# A helical minibinder against a META domain

The target is a META domain-containing protein from Brevibacterium: MADPTPQVQGRWNAQDPANAFLSFGDLVPEGESRPFTNPGEGQLSGSDGCNGVGGSYRPDGDTATIRRGPSTLRACPGVDTWLRGAAKVRVDGDTLHVFNSRDEEIGTLTRAHDA

The starting binder has 82 residues: MSEELRKLLEEVLEKAKNVKTEEEVMELMTEVLKKLAGIVKNSEEDEKRFLRELYKRTENPLMKAFLRWFFKTHGHEDLLNQ

A model of the two together, with the target as the first chain:
Amino acid sequence: MADPTPQVQGRWNAQDPANAFLSFGDLVPEGESRPFTNPGEGQLSGSDGCNGVGGSYRPDGDTATIRRGPSTLRACPGVDTWLRGAAKVRVDGDTLHVFNSRDEEIGTLTRAHDA
Amino acid sequence: MSEELRKLLEEVLEKAKNVKTEEEVMELMTEVLKKLAGIVKNSEEDEKRFLRELYKRTENPLMKAFLRWFFKTHGHEDLLNQ
């Protein structure tokens, strides 16, 4: 069974901090089991510039909701870790709009273009 | 590794022996990561050393699977190759 490629799939980079990103992996097909990722979800990886932003995501059209796993909790003075709040995203071309759990837009990311 | 980190590591290795489900792993590691942060403060190197030792020494396959998943999702995939 072929799964459609989610619009969010791939890597999206922040401008600030420059090392912050989200990466949305392949979906787990229905009927399959993957550690720590439910069927119909994909693996989310990333960083807010200080600590990892990881877990899983569930796409819905041009959006996806994020289910966060546990993360490290280091303090990084001077780093704007806004991406820590990511709970939902929406694709708009090469721009990914990022929303917190209160449905407020908290920033944007830019699609990484592969060679 | 500090005495505090070694004590935490031994505690976690022992608790991990009884972990049976993904939910139990997630609960344990949530607690562990909070304690770890209080000890390492902002030392990424001490944090990575602790997590690598935990991965190497745990005998529970579910804990190893969690740590592989965790390293991949937290940008520490290099720890899997060392």
């Amino acid at each position: 069974m072929a799964d459609p490629t989610p619009q969010v799939q791939g890597r999206w980079n922040a401008q600030d901090p420059a090392n912050a990103f989200l990466s949305f992996g392949d979906l787990v097909p229905e009927g399959e089991s993957r550690p720590f990722t439910n069927p119909g979800e994909g693996q989310l990886s990333g960083s807010d510039g200080c600590n990892g932003v990881g877990g899983s995501y569930r796409p819905d059209g041009d959006t996806a909701t994020i289910r966060r796993g546990p993360s490290t909790l280091r303090a990084c003075p001077g780093v704007d870790t806004w991406l820590r709040g990511a709970a939902k995203v929406r694709v708009d071309g090469d721009t990914l709009h990022v929303f917190n759990s209160r449905d407020e837009e908290i920033g944007t990311l830019t699609r990484a273009h592969d060679a | 590794m500090s005495e505090e980190l070694r004590k935490l590591l031994e505690e976690v290795l022992e608790k991990a022996k009884n972990v049976k489900t993904e939910e139990e792993v997630m609960e344990l590691m949530t607690e562990v990561l909070k304690k770890l942060a209080g000890i390492v403060k902002n030392s990424e190197e001490d944090e990575k050393r602790f997590l690598r030792e935990l991965y190497k020494r745990t005998e529970n396959p579910l804990m190893k699977a969690f740590l592989r998943w965790f390293f991949k999702t937290h940008g520490h995939e290099d720890l899997l190759n060392q």

The site comprises a strand, Gln43 to Gly46, and loops around Phe36, Gly52 to Gly55, and Pro70 to Ala75. Binder helices 2 and 4 gather largely nonpolar side chains around target Phe36 and Pro70. On helix 3, Glu47 forms a salt bridge with target Arg74, while Thr73 on helix 4 shares a backbone hydrogen bond with target Gly46. All structures and outcomes here are computed, and none is confirmed by experiment.

Each mutant is built on the best design so far, and its replacements carry forward only if it improves on that design.

## Helix 4, the strand and the glycine-rich loop

The first mutant, with leucine in place of Trp69, glutamine in place of Phe70 and asparagine in place of Thr73, is predicted to bind more weakly. Leucine keeps target Phe36 but loses Gly55 and Pro70, and glutamine only grazes the loop that phenylalanine covered. Asparagine adds a hydrogen bond to target Gln43, apparently too little to repay two lost aromatic side chains.

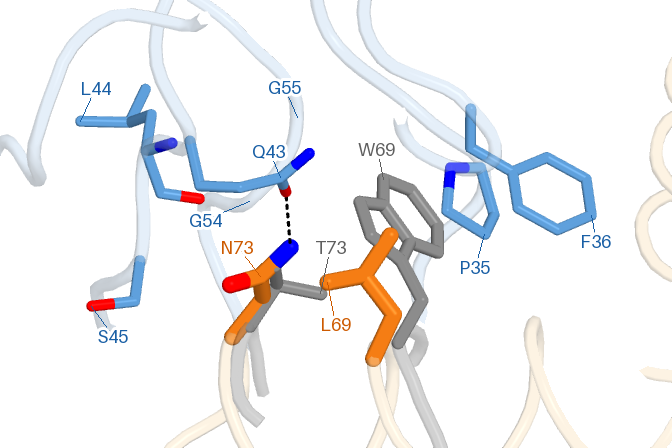
Asparagine in place of Thr73 and leucine in place of Trp69 (old side chains gray, new orange), with target Phe36 and Gln43 in blue. Dashes in these pictures mark polar contacts in a single prediction; the text follows the consensus of the predictions, so the two can differ.

Aspartate in place of Asn42, glutamate in place of Ala65 and asparagine in place of His74 together tighten predicted binding, and all carry forward. In a binder loop, Asp42 settles against target Ala75, with which neighboring Lys41 gains a backbone hydrogen bond. On helix 4, Glu65 reaches target Pro35, and Asn74 preserves the hydrogen bond to the backbone of target Pro70. The gain may come from securing both edges of the site.

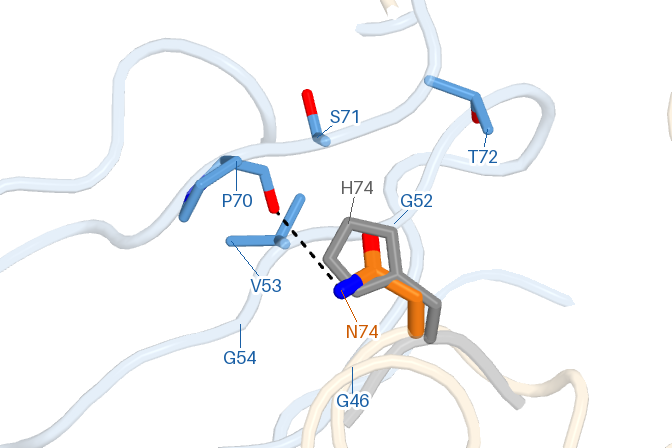
Asparagine in place of His74, near target Gly52, Pro70 and Ser71.

With aspartate in place of Glu47 and histidine in place of Asn74, predicted binding is far weaker. Aspartate, one methylene shorter, loses the salt bridge to target Arg74 and the packing on Thr72, and the binder loop releases target Ala75. Histidine regains target Ser71 without rescuing the mutant.

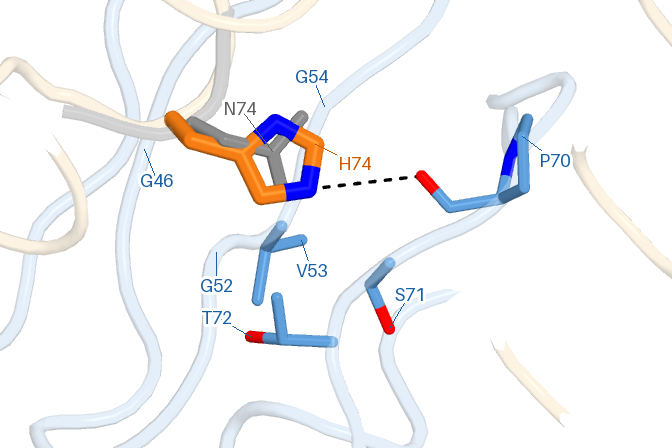
Histidine in place of Asn74, near target Gly52, Pro70 and Ser71.

## The Phe36 and Pro70 patch and its flanks

A mutant carrying glutamine in place of Met26, leucine in place of Ala37 and threonine in place of His76 is expected to bind more weakly. Methionine on helix 2 spans target Phe36 and Pro70, whereas polar glutamine keeps only Phe36, probably a poorer fit for this greasy patch. Leucine still meets target Leu73, but the Ala75 contacts go.

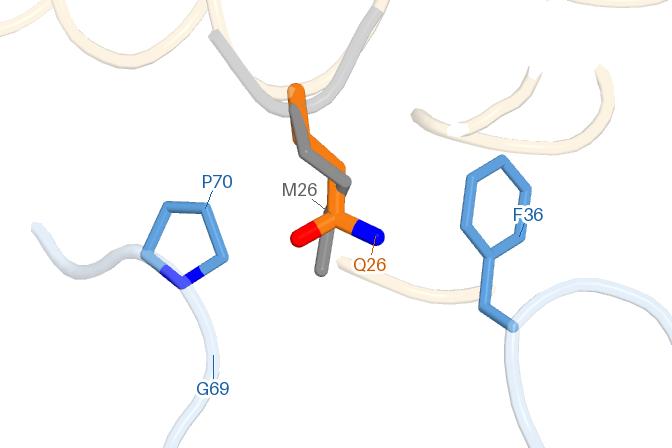
Glutamine in place of Met26, beside target Phe36 and Pro70.

Aspartate in place of Glu22, alanine in place of Asp42 and serine in place of Glu47 weaken modelled binding. Alanine still rests on target Ala75. The likelier costs are two lost polar links, from binder position 22 to the backbone of target Phe36 and from position 47 to target Arg74.

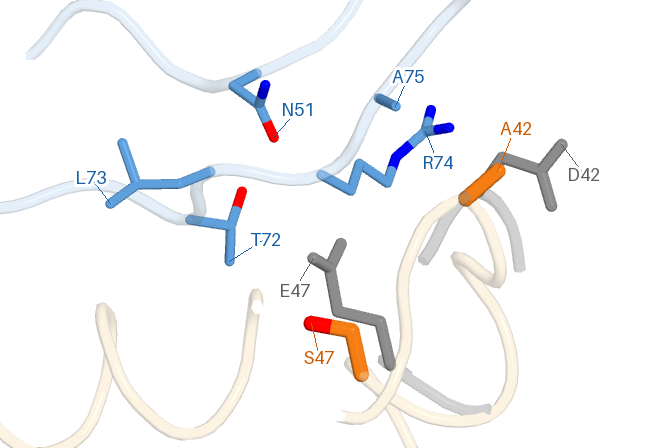
Serine in place of Glu47 and alanine in place of Asp42, by target Arg74 and Ala75.

With tyrosine in place of Ser43 and histidine in place of Phe70, the design is predicted to bind more weakly. Tyrosine, like serine, only brushes target Arg74. Histidine trades packing along target Pro70, Ser71 and Thr72 for a hydrogen bond to the Pro70 backbone, suggesting that nonpolar cover is worth more here.

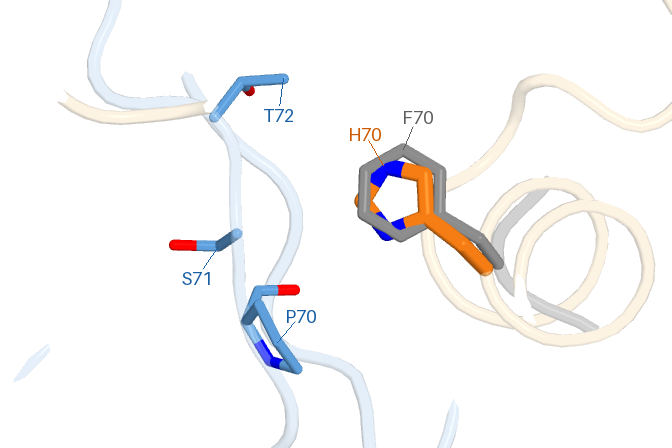
Histidine in place of Phe70, alongside target Pro70 to Thr72.

Valine in place of Glu22 and tyrosine in place of Phe66 lower the predicted affinity. Valine lies against target Pro35 and Phe36, but its side chain cannot keep the hydrogen bond. Binder Tyr66 and Trp69 both lose target Pro70, as though the added hydroxyl disturbs the aromatic cluster.

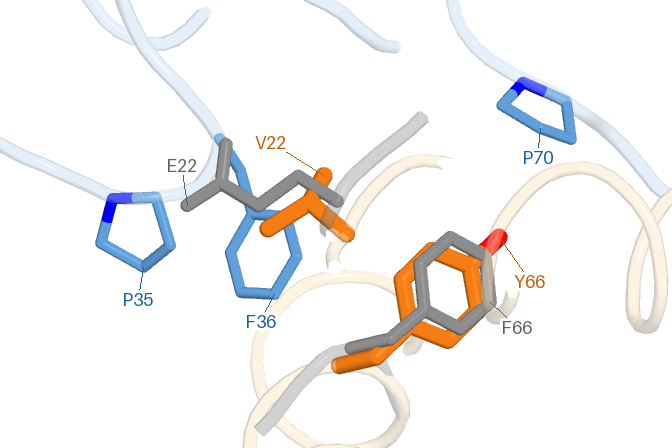
Valine in place of Glu22 and tyrosine in place of Phe66, around target Pro35, Phe36 and Pro70.

Tyrosine in place of Glu22, glutamate in place of Phe66 and serine in place of Thr73 give far weaker predicted binding. The binder cannot be placed reliably, so its new contacts are unknown. Putting a charge where phenylalanine covered target Phe36 and Pro70 is one plausible cause.

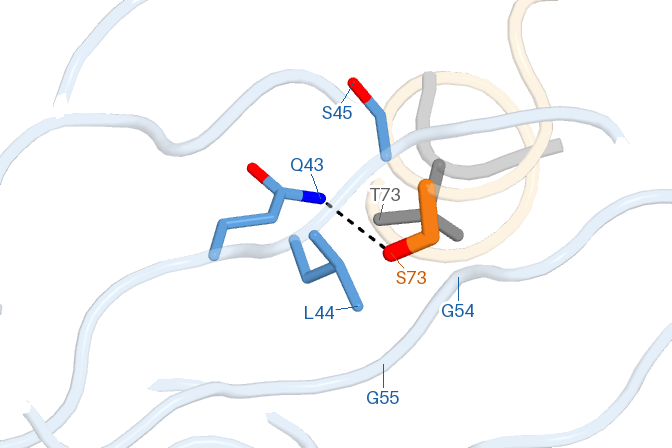
Serine in place of Thr73, with target Gln43 to Ser45.

## The strand edge and the Pro70 to Ala75 loop

With alanine in place of Leu51 and tyrosine in place of Lys72, computed binding weakens. Binder Tyr72 gains packing on target Gln43 and a backbone hydrogen bond to Ser45. However, binder Thr73 loses Gln43, alanine gives up a glancing contact with target Thr72, and the hold on target Ala75 disappears.

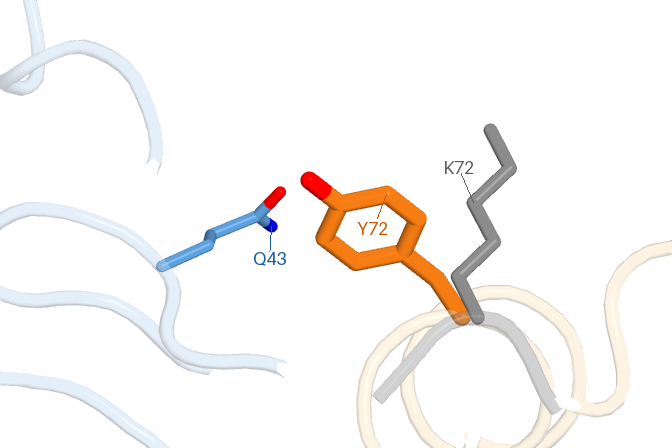
Tyrosine in place of Lys72, next to target Gln43.

The mutant with aspartate in place of Glu44 and asparagine in place of Lys72 is predicted to bind more weakly. Either acid forms a salt bridge with target Arg74, and position 72 stays marginal. Only binder Asp42's packing on target Ala75 is lost, so the contacts explain little.

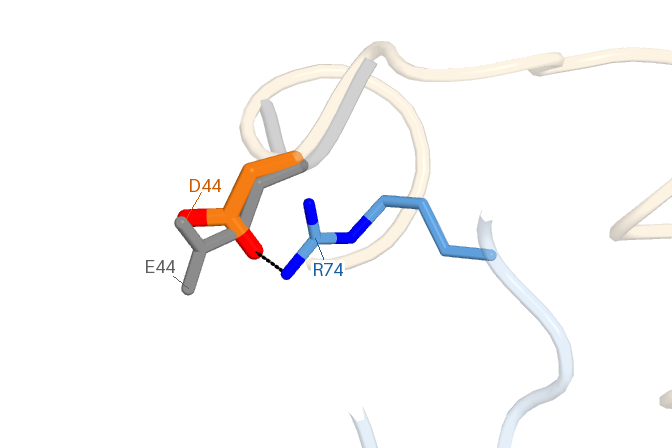
Aspartate in place of Glu44, next to target Arg74.

Valine in place of Glu22, leucine in place of Glu44 and lysine in place of Phe70 sharply reduce predicted affinity. The hydrogen bond to target Phe36 and one salt bridge to Arg74 vanish, while lysine hardly engages the loop that phenylalanine covered. New nonpolar contacts elsewhere do not appear to compensate.

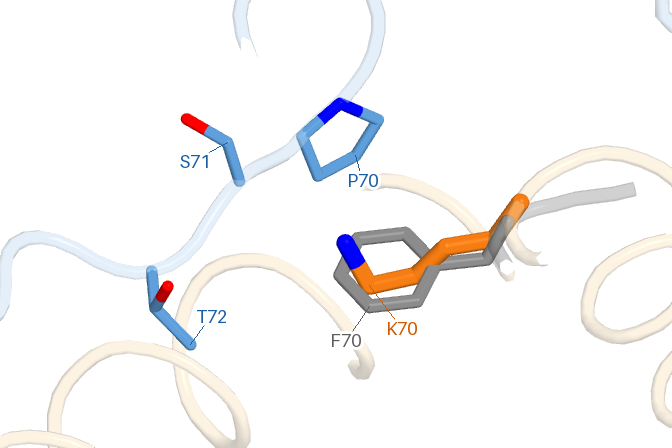
Lysine in place of Phe70, with target Pro70 to Thr72.

With histidine in place of Leu33 and phenylalanine in place of Glu65, the design is expected to bind far more weakly. Histidine's contacts shift off target Pro70 toward Leu73, while phenylalanine keeps target Pro35. Burying a polar ring may be costly, though such modest contact changes hardly explain so large a drop.

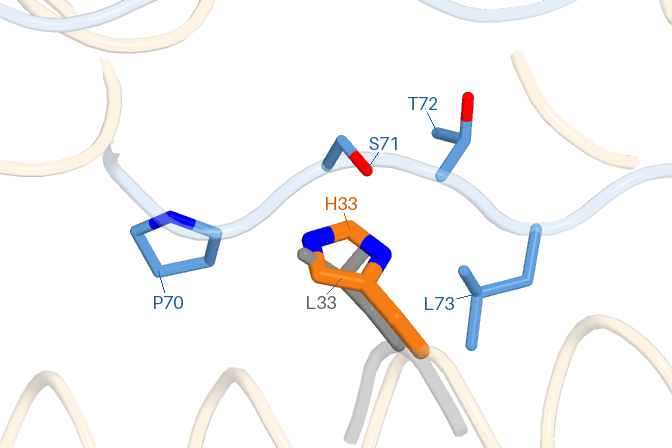
Histidine in place of Leu33, along target Pro70 to Leu73.

Phenylalanine in place of Leu33 and leucine in place of Glu44 yield a mutant predicted to bind more tightly, now the best design so far. Phenylalanine covers the same target stretch, Pro70 to Thr72, perhaps more fully, although binder Phe70 now touches only Thr72. Binder Leu44 lies against target Arg74 without a salt bridge, so that charge pair seems dispensable here.

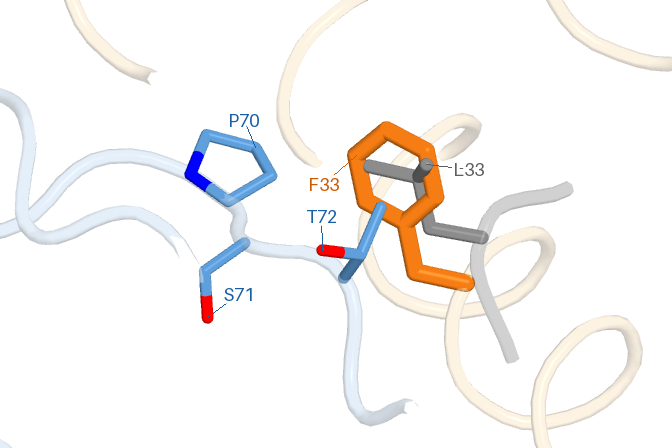
Phenylalanine in place of Leu33, along target Pro70 to Thr72.

Leucine in place of Phe33, arginine in place of Lys72 and histidine in place of Asn74 weaken predicted binding. Histidine adds target Gly54, Ser71 and a hydrogen bond to Pro70 that asparagine by now lacks, and arginine stays peripheral. The contacts offer no clear cause, though the smaller side chain at binder position 33 may matter.

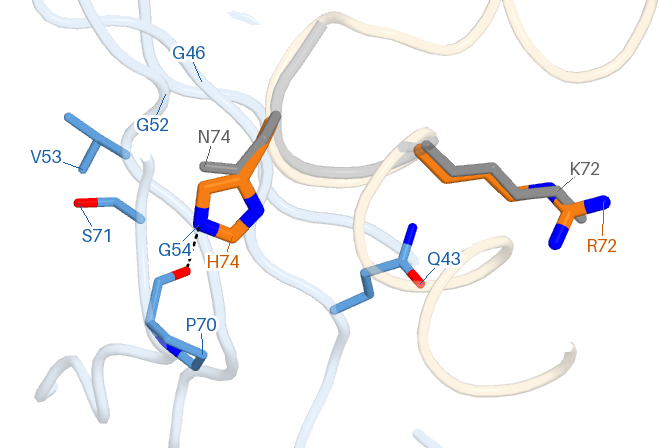
Histidine in place of Asn74 and arginine in place of Lys72, near target Gln43, Gly52 and Pro70.

## The surface beneath helices 2 to 5

With isoleucine in place of Met29, serine in place of Ala37 and threonine in place of Leu62, modelled binding is far weaker. Their respective contacts with target Pro70, Leu73 and, faintly, Phe36 persist, leaving the drop unexplained. All three new residues are less helix-favoring than the old, which might unsettle the binder.

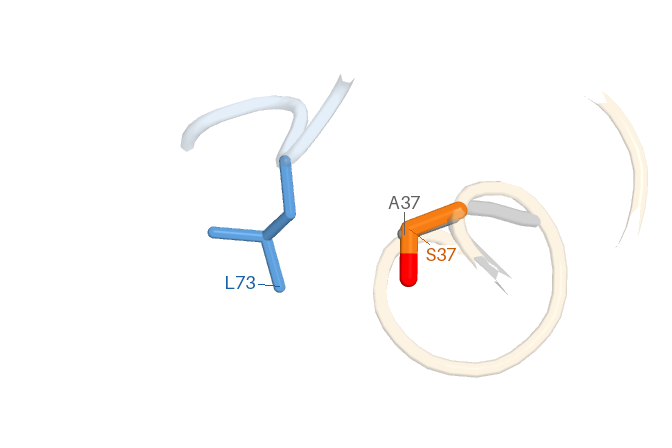
Serine in place of Ala37, beside target Leu73.

Phenylalanine in place of Met26, glycine in place of Lys41 and glutamate in place of Asp78 leave predicted binding essentially unchanged and are not kept. The ring still spans target Phe36 and Pro70, adding Gly69. Glycine retains the backbone bond to target Ala75, which needs no side chain, and binder position 78 stays off the interface.

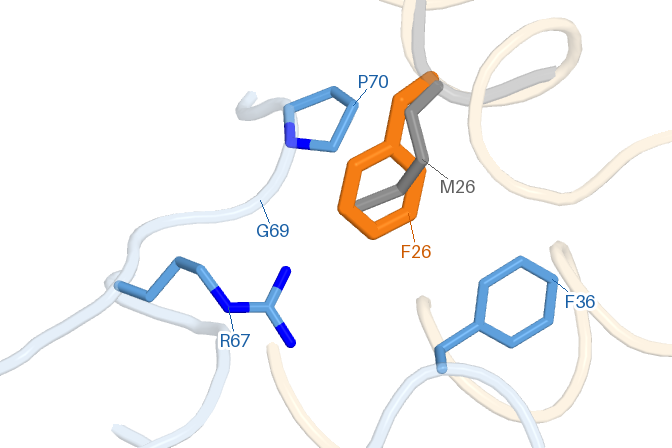
Phenylalanine in place of Met26, by target Phe36, Gly69 and Pro70.

Given glutamate in place of Leu44 and glycine in place of Leu62, the binder is predicted to bind more weakly. The salt bridge to target Arg74 returns, and position 62 still only skims target Phe36. Glycine may loosen helix 4, or leucine may suit the arginine's aliphatic stem better.

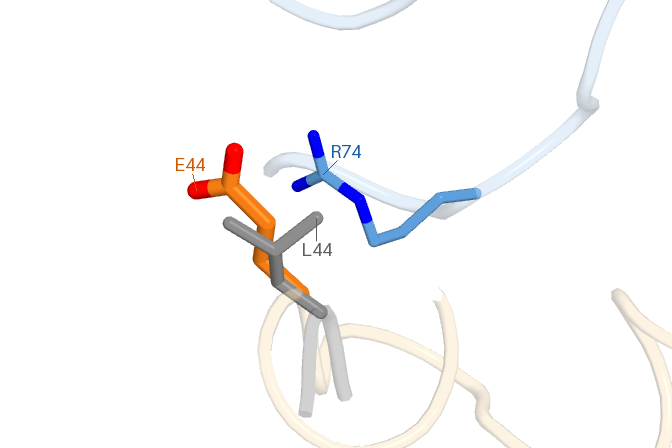
Glutamate in place of binder Leu44, next to target Arg74.

Alanine in place of Val25 and tyrosine in place of His76 tighten predicted binding, and both are kept. Alanine sits against target Phe36, which valine only grazed, perhaps because helix 2 can approach more closely. Tyrosine on helix 5 reaches target Thr72, where histidine had no lasting contact.

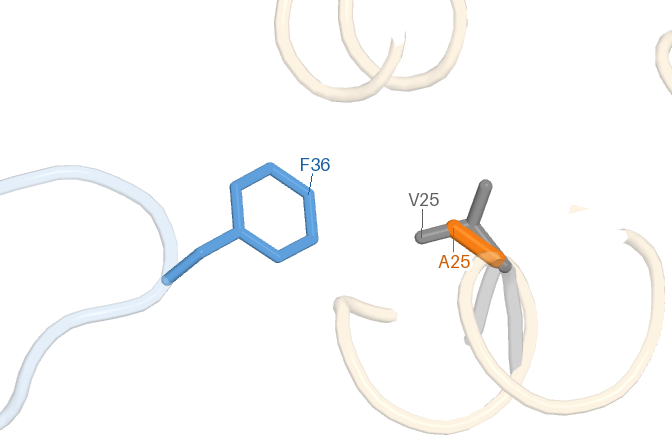
Alanine in place of Val25, beside target Phe36.

## The whole interface

This mutant is the best overall, with a confidently modelled interface and far tighter predicted binding than the start. It carries Ala25, Phe33, Asp42, Leu44, Glu65, Asn74 and Tyr76: MSEELRKLLEEVLEKAKNVKTEEEAMELMTEVFKKLAGIVKDSLEDEKRFLRELYKRTENPLMKEFLRWFFKTNGYEDLLNQ

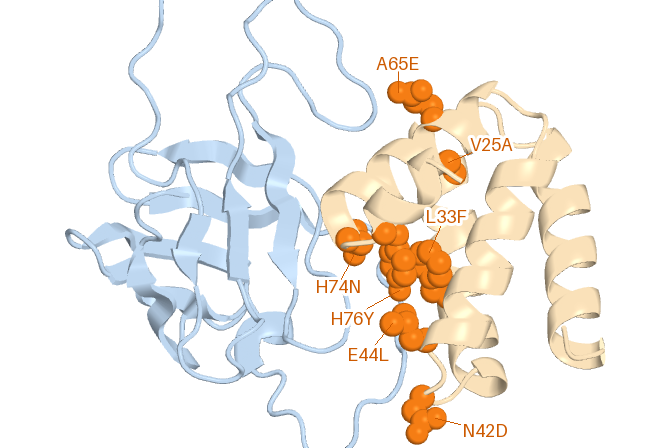
The final complex, target pale blue and binder pale orange, with side chains that differ from the start as orange spheres.

Because replacements always come in groups, each position's preference is an inference. The predictions favor nonpolar cover over target Phe36 and Pro70 to Thr72: aromatic rings at binder positions 33, 66, 69, 70 and 76, alanine at 25, and methionine or phenylalanine at 26. Around that core they favor the reach of glutamate at 22 and 47, toward the target's Phe36 backbone and Arg74, and backbone hydrogen bonds from binder positions 41 and 73 to target Ala75 and Gly46. Binder Ala37, Asp42, Leu44, Glu65 and Asn74 complete the rim.

They disfavor shortening Glu22 or Glu47, placing polar or charged side chains at binder positions 26, 33, 66 or 70, and putting poor helix formers at 37 or 62. An extra hydrogen bond is not expected to repay lost packing on this target.